# Editing a minibinder against shikimate kinase

The surface this binder covers on shikimate kinase from Sulfurihydrogenibium sp. is built mostly from helices and loops, with acidic and basic side chains scattered among nonpolar ones. The binder is a helical miniprotein of 76 residues.

Target sequence: MKNIYLVGFMGSGKSTVGKILAEKLNMKFVDIDKLIEEKEGMKIKDIFEQKGESYFRELERKQIEAIVNQEGLVVSTGGGLGANLNNMNLMKKNGDVVWLDVSLNTVLDRLKNDQDRPLLKQPIEKIKQLFEERKNVYRLANIRINADKKTPSQIVEEILTKIKRR

Starting binder: NEEEKEEEQRELFKFVYDIAQLPNPPLTLLQILGFLDIMKSFGLEDKSMLFLAKLMNKKSPNKEEYYKESVKFIKQ

A model of the two together, with the target as the first chain:
């Protein structure tokens, strides 16, 4: 059974949706970031601080290369990993890539973290810039799901419908 | 739940690093403070100095002012 990859901007629910999807398909769920932390015995933030960004990016590259040579996985990808054109092409070779599409407003609401956050206005332009750049790669996914204002179960049912039609 | 919060923390950490790689325009002081505020609210305040080093434009003519004001913000 070929892999299913979930891509999308932070706040799109990739891991929550991925776990439910994997359970319903009797497939194994993998979160690439969590796998890296488990193998290194370190949190990603500590890897960056103690070993550097380049070291982390090499671990990330090795993990995606290893995963695309496996099968039967539902894979949650970090927002940056899934927005890399080479990784998108690798994932599409051996699986279905599903884009969990959320609006910029959904992302900004999540960044408020349930608080009034006046300083959030200042980063918005940079957040939007990265959001739009990443969408240029995400839209290359095999399947697009509008994930705004839907429960994880609703999103999973839409994924299952679209995968079965393929 | 706790797993979703951990995922958000990892995603946000990496997201801020990716923002810093965007070539133009460089971050203003208020944008830097805005990102530091977000990071603090998600439990990443222990990495604030690491974030500042990554976010700050070292070529800015205002870099000393930006550093001083950002450190004040972190330590408040």
């Amino acid at each position: 059974m070929k892999n299913i990859y979930l891509v999308g901007f932070m706040g799109s629910g990739k891991s929550t949706v991925g776990k439910i999807l994997a359970e319903k398909l009797n497939m194994k769920f993998v979160d690439i970031d969590k796998l890296i932390e488990e193998k290194e015995g370190m949190k990603i933030k500590d890897i960056f601080e103690q070993k550097g960004e380049s070291y982390f990016r090499e671990l990330e590259r090795k993990q995606i290369e290893a995963i695309v040579n496996q099968e039967g996985l539902v894979v949650s990808t970090g927002g940056g990993l899934g927005a890399n054109l080479n990784n998108m092409n690798l994932m599409k070779k051996n699986g279905d890539v599903v884009w969990l599409d959320v609006s910029l407003n959904t992302v900004l609401d999540r960044l408020k973290n349930d608080q009034d956050r006046p300083l959030l206005k200042q980063p918005i332009e940079k957040i939007k810039q990265l959001f739009e750049e990443r969408k240029n790669v995400y839209r290359l996914a095999n399947i697009r799901i509008n994930a705004d204002k839907k429960t994880p179960s609703q999103i999973v049912e839409e994924i299952l419908t679209k995968i079965k039609r393929r | 739940n706790e797993e979703e919060k951990e995922e958000e923390q990892r995603e946000l950490f990496k997201f801020v690093y990716d923002i810093a790689q965007l070539p133009n325009p460089p971050l203003t002081l208020l944008q830097i403070l805005g990102f530091l505020d977000i990071m603090k609210s998600f439990g990443l305040e222990d990495k604030s100095m690491l974030f500042l080093a990554k976010l700050m434009n070292k070529k800015s003519p205002n870099k000393e002012e930006y550093y001083k004001e950002s450190v004040k913000f972190i330590k408040q």

Every structure and outcome here is predicted, and none comes from measurement. Each step edits the parent, meaning the best design so far.

## Step 1: I19→E

Binder I19, in helix 1, rests against target K126 and L130. The prediction flags I19→E for a possible large loss of affinity. The variant cannot be placed reliably on the target, perhaps because a charged group is costly to bury where isoleucine sat. The parent stays.

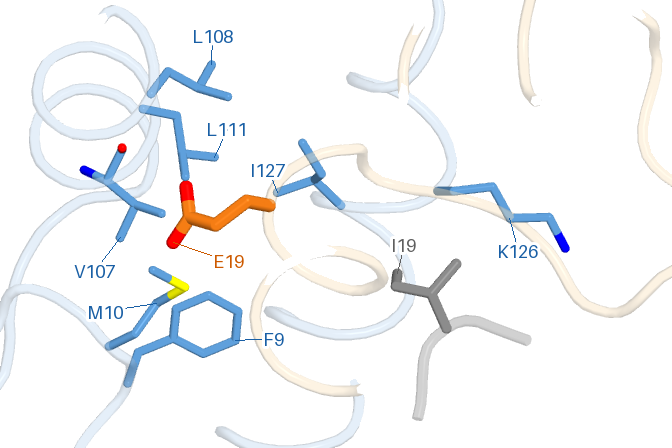
I19→E overlaid on the parent's pose, with the old side chain gray, the new one orange and target residues, including F9, M10, K126 and I127, blue. Here and below, any dashes link polar atoms that lie close in one sampled model; the discussion ignores those that don't recur across predictions.

## Step 2: N24→G

The binder's loop residue N24 makes a backbone hydrogen bond to target Q129. Computed for N24→G: tighter binding. Glycine only grazes target K126, but binder P23 takes over the bond to Q129 and binder L22 settles against K126. A more flexible backbone may let the loop fit better. This variant becomes the parent.

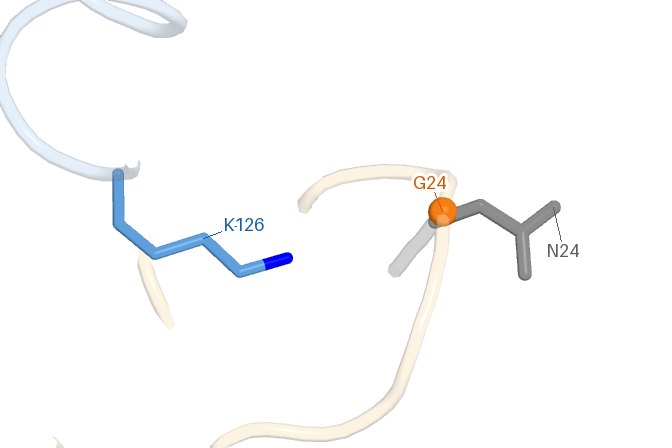
N24→G beside target K126.

## Step 3: R10→H and F35→D

Binder R10, in helix 1, forms salt bridges with target D31 and E37, while F35, in helix 2, lies against target P123, K126 and I127. This variant's predicted binding is far weaker than the parent's.

H10 hydrogen-bonds to target E37, D35 finds no lasting partner, and the binder shifts, losing contacts at target G78 and G79. Lost aromatic packing is a plausible cause, though this step alone cannot separate the edits. Neither is kept.

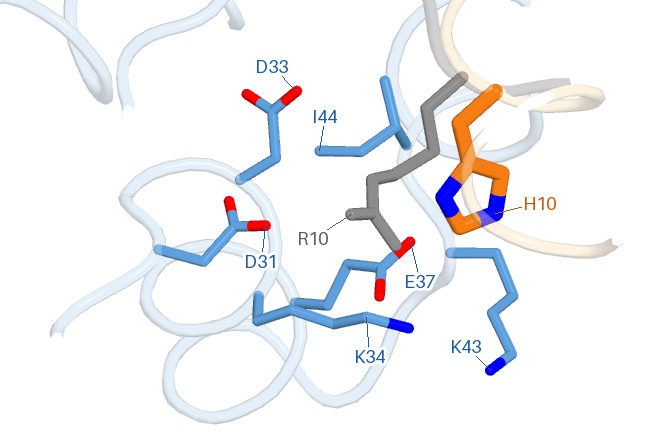
R10→H among target D31, D33, K34, E37, K43 and I44.

## Step 4: R10→H

Here binder R10, with its salt bridges to target D31 and E37, changes alone. The prediction flags little or no change in affinity, and the parent stays. H10 touches target D33 and I44 and hydrogen-bonds to E37, which may offset the lost bridges. This points to F35→D as the main liability in step 3.

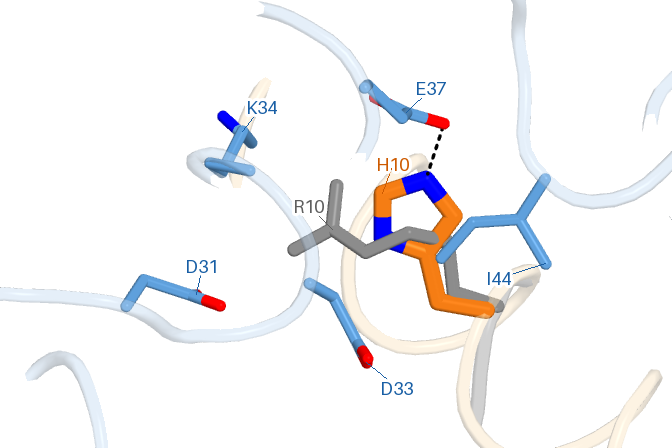
R10→H with target D31, D33, K34, E37 and I44.

## Step 5: E8→K and F35→H

Binder E8, in helix 1, pairs with target R110, and binder F35 covers target P123, K126 and I127. Computed for the pair: much weaker binding. No dependable bound structure emerges. Lysine may repel R110, and histidine may be too polar for the phenylalanine's site. Both edits are dropped.

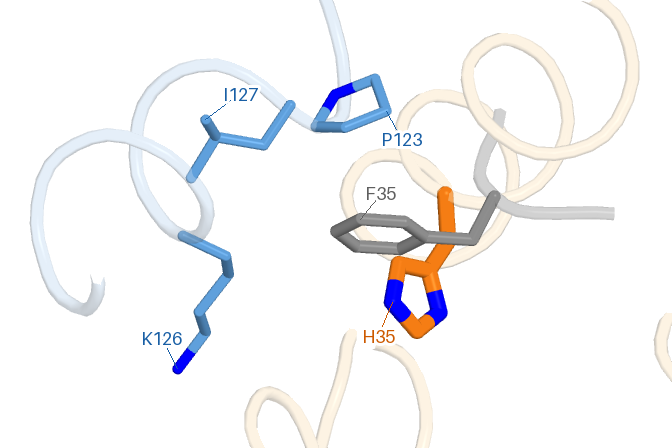
F35→H overlaid on the parent's pose, near target P123, K126 and I127.

## Step 6: F15→M and G34→L

Binder F15, in helix 1, sits among target F9, M10, I127 and L130. Binder G34, in helix 2, just brushes target L119 and P123. This variant is predicted to bind more strongly than the parent.

M15 keeps target F9 and M10 and adds L111, while L34 reaches target L119, L120 and I124. Flexible methionine may fit better, leucine may add useful nonpolar contact, or both. The edits carry forward together.

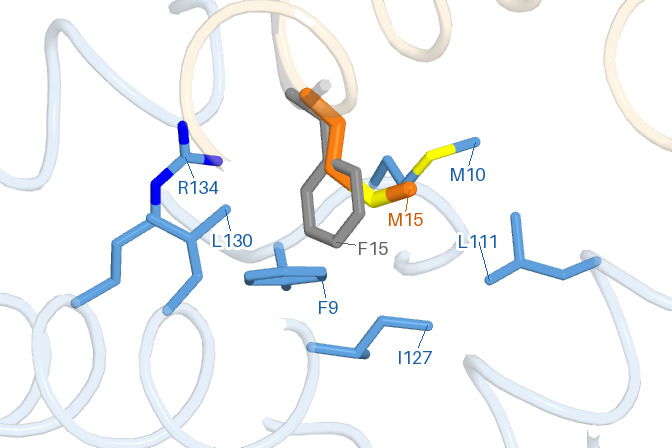
F15→M among target F9, M10, L111, I127, L130 and R134.

## Step 7: I38→R

Binder I38, in helix 2, nestles against target L111, R117 and L120. The prediction flags a possible steep drop in affinity. R38 gains a salt bridge to target D114, but leaves L111 and brings positive charge close to R117. Repulsion and poorer packing probably outweigh the new bridge, and I38 stays.

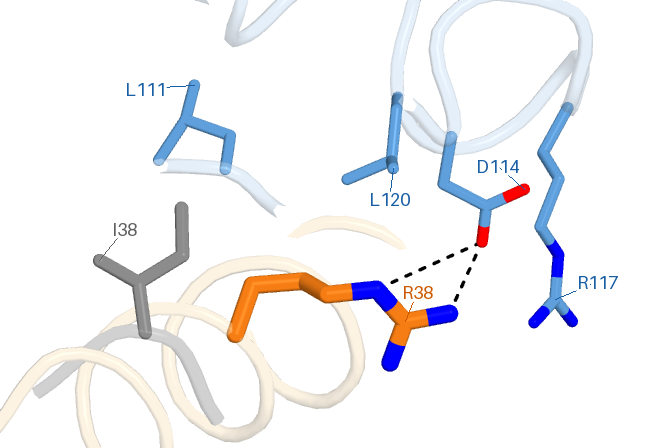
I38→R with target L111, D114, R117 and L120.

## Step 8: L55→E

Binder L55, in helix 3, has no persistent contact with the target. Computed for L55→E: essentially unaltered binding. Glutamate finds no partner either, which likely explains the indifference. The parent is retained.

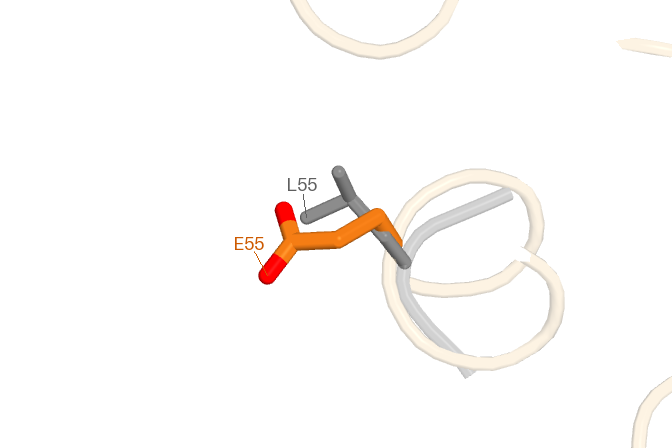
L55→E, with no target residue near enough to draw.

## Step 9: F42→D

Binder F42, in helix 2, leans on target R110, L111 and N113. This variant's modelled binding falls far below the parent's. D42 holds on to none of them, and binder S41 loses its backbone hydrogen bond to target N113. A short acid apparently cannot replace a broad ring, even where the target offers an arginine. F42 stays.

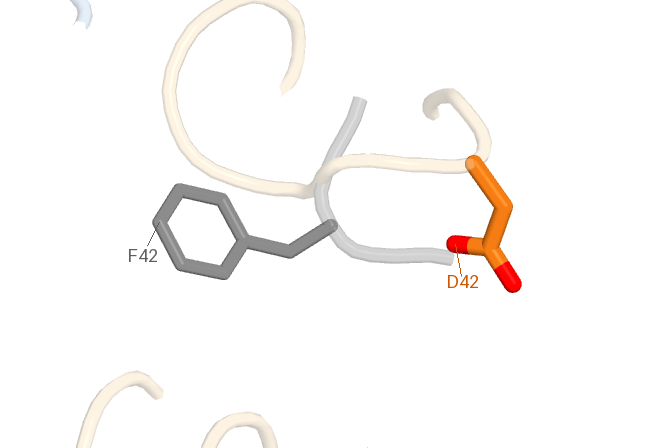
F42→D with the parent overlaid on the new pose and no target residue close enough to show.

## Step 10: E4→Y and L22→D

Binder E4, in helix 1, hydrogen-bonds to target T16, and the binder's loop residue L22 lies across target K126, Q129 and L130. The prediction flags a possible affinity loss.

Y4 now hydrogen-bonds to target R110. D22 forms a salt bridge with target K126, but gives up leucine's packing and sits near the target's negative E133. That trade may be unfavorable, though the tyrosine could also contribute. Neither edit is kept.

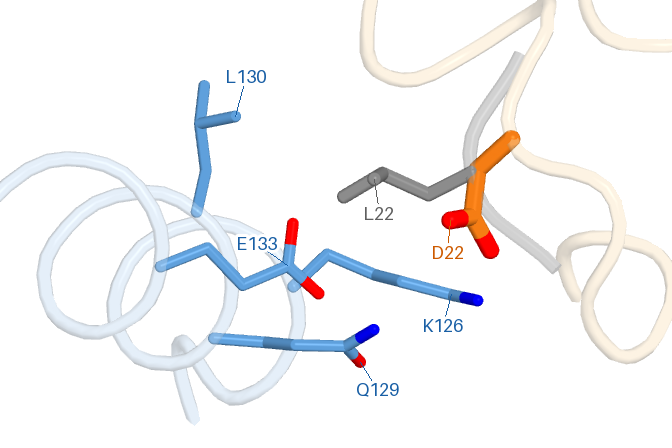
L22→D beside target K126, Q129, L130 and E133.

## Step 11: N57→V

Binder N57, in helix 3, does not consistently touch the target. Computed for N57→V: about the same binding. Valine is equally unengaged, so the interface probably feels little of the change. The parent stands.

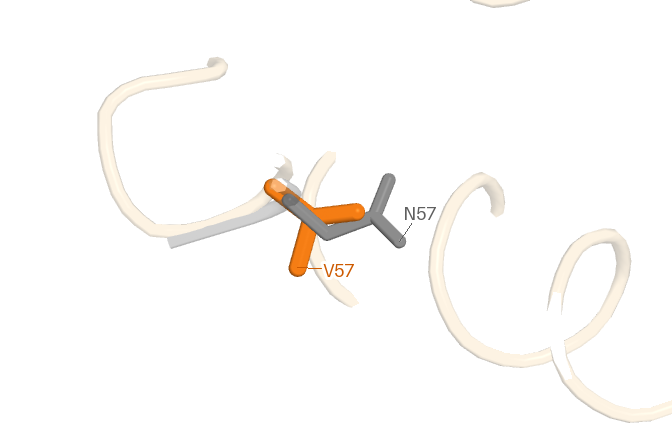
N57→V, with no target residue in drawing range.

## Step 12: L12→M, D18→P and E45→Q

In binder helix 1, L12 touches target M10 and D18 forms salt bridges with target R57 and R134. The binder's loop residue E45 pairs with target K45. Predicted binding for this variant is far weaker than for the parent.

Its placement is too uncertain to read contacts from. Proline is a natural suspect, since it removes the charge and tends to break helices, but its effect is not isolated. All three edits are dropped.

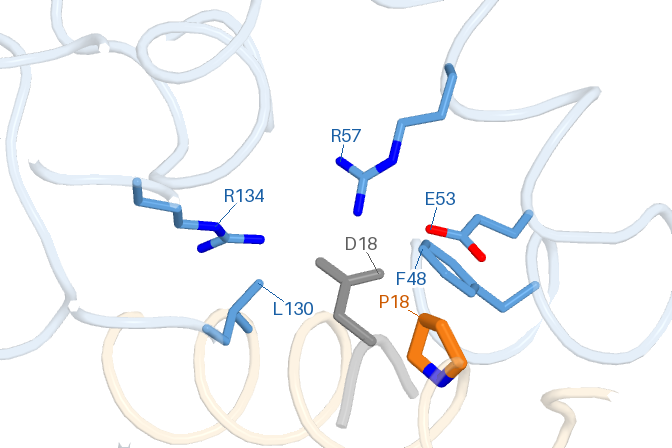
D18→P with target F48, E53, R57, L130 and R134.

## Step 13: L30→V

Binder L30, in helix 2, only skims target L119. The prediction flags affinity as probably unchanged. V30 does settle against L119, but swapping similar side chains at a marginal contact seems to matter little. L30 stays.

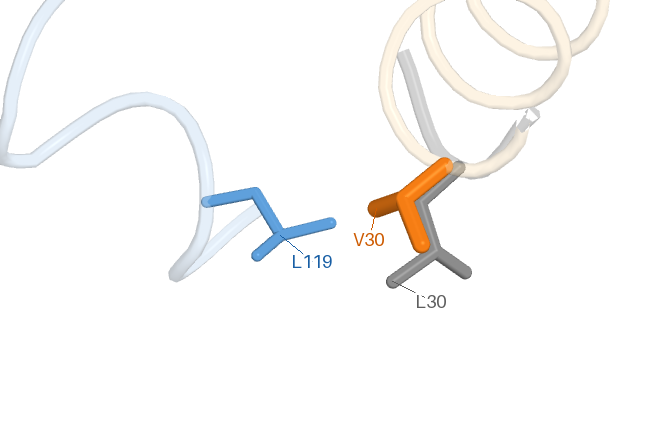
L30→V next to target L119.

## Step 14: R10→K, F13→E and M15→L

All three sit in binder helix 1. R10 pairs with target D31 and E37, F13 rests on target K45 and F48, and M15 meets target F9, M10 and L111. Computed for the trio: much weaker binding.

No trustworthy complex is obtained. F13→E is the most drastic change chemically, putting a charge against the target's F48 ring, but the milder edits may share responsibility. The parent stays.

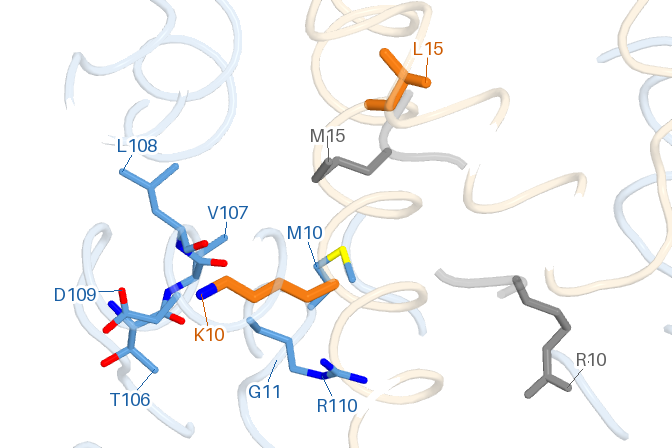
R10→K and M15→L overlaid on the parent's pose, with target residues including M10, G11, V107 and R110.

## Step 15: K14→T, L34→G and E45→A

Binder K14, in helix 1, forms a salt bridge with target D33 and touches target I44, F48 and F56. Binder L34 contacts target L119, L120 and I124, and binder E45 pairs with target K45. This variant's predicted binding is stronger than the parent's.

T14 keeps only target F48, G34 makes glancing contact, and A45 has no steady partner. Elsewhere, binder E6 gains a salt bridge to target K43, and binder P23 regains its bond to target Q129. These contacts do not clearly explain the gain, though avoiding a partly buried lysine might help. All three edits are kept.

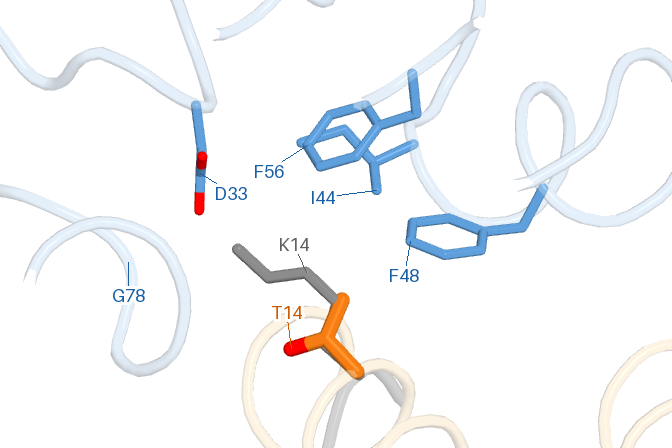
K14→T among target D33, I44, F48, F56 and G78.

## The resulting design

The step 15 variant is the best overall and is predicted to bind far better than the start. It carries K14→T, F15→M, N24→G and E45→A, with position 34 back at glycine.

Final binder: NEEEKEEEQRELFTMVYDIAQLPGPPLTLLQILGFLDIMKSFGLADKSMLFLAKLMNKKSPNKEEYYKESVKFIKQ

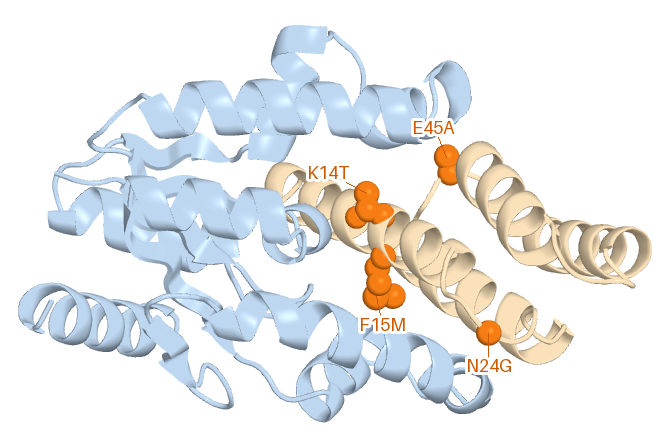
The final complex, with the target pale blue, the binder pale orange and side chains that differ from the start as orange spheres.

## What this target wants

The predictions favor nonpolar side chains at binder I19, F35, I38 and F42, which cover target L111, L120, P123, I127 and L130. Binder F13 and L22 probably belong in this group, though they change only alongside other positions.

Around that packing, the best design keeps binder acids opposite target bases: E8 at R110, E11 at K14, D18 at R57 and R134, and D37 at R117. None is tested alone. Glycine is favored at binder position 24, while T14, M15 and A45 are supported only as parts of combinations. Binder position 10 accepts arginine or histidine, and the edits at 30, 55 and 57 make little predicted difference.

Above all, the predictions favor keeping charge out of the nonpolar contacts, even when a new salt bridge is on offer. More tentatively, they argue against reversing the charge at binder position 8 or putting proline into helix 1.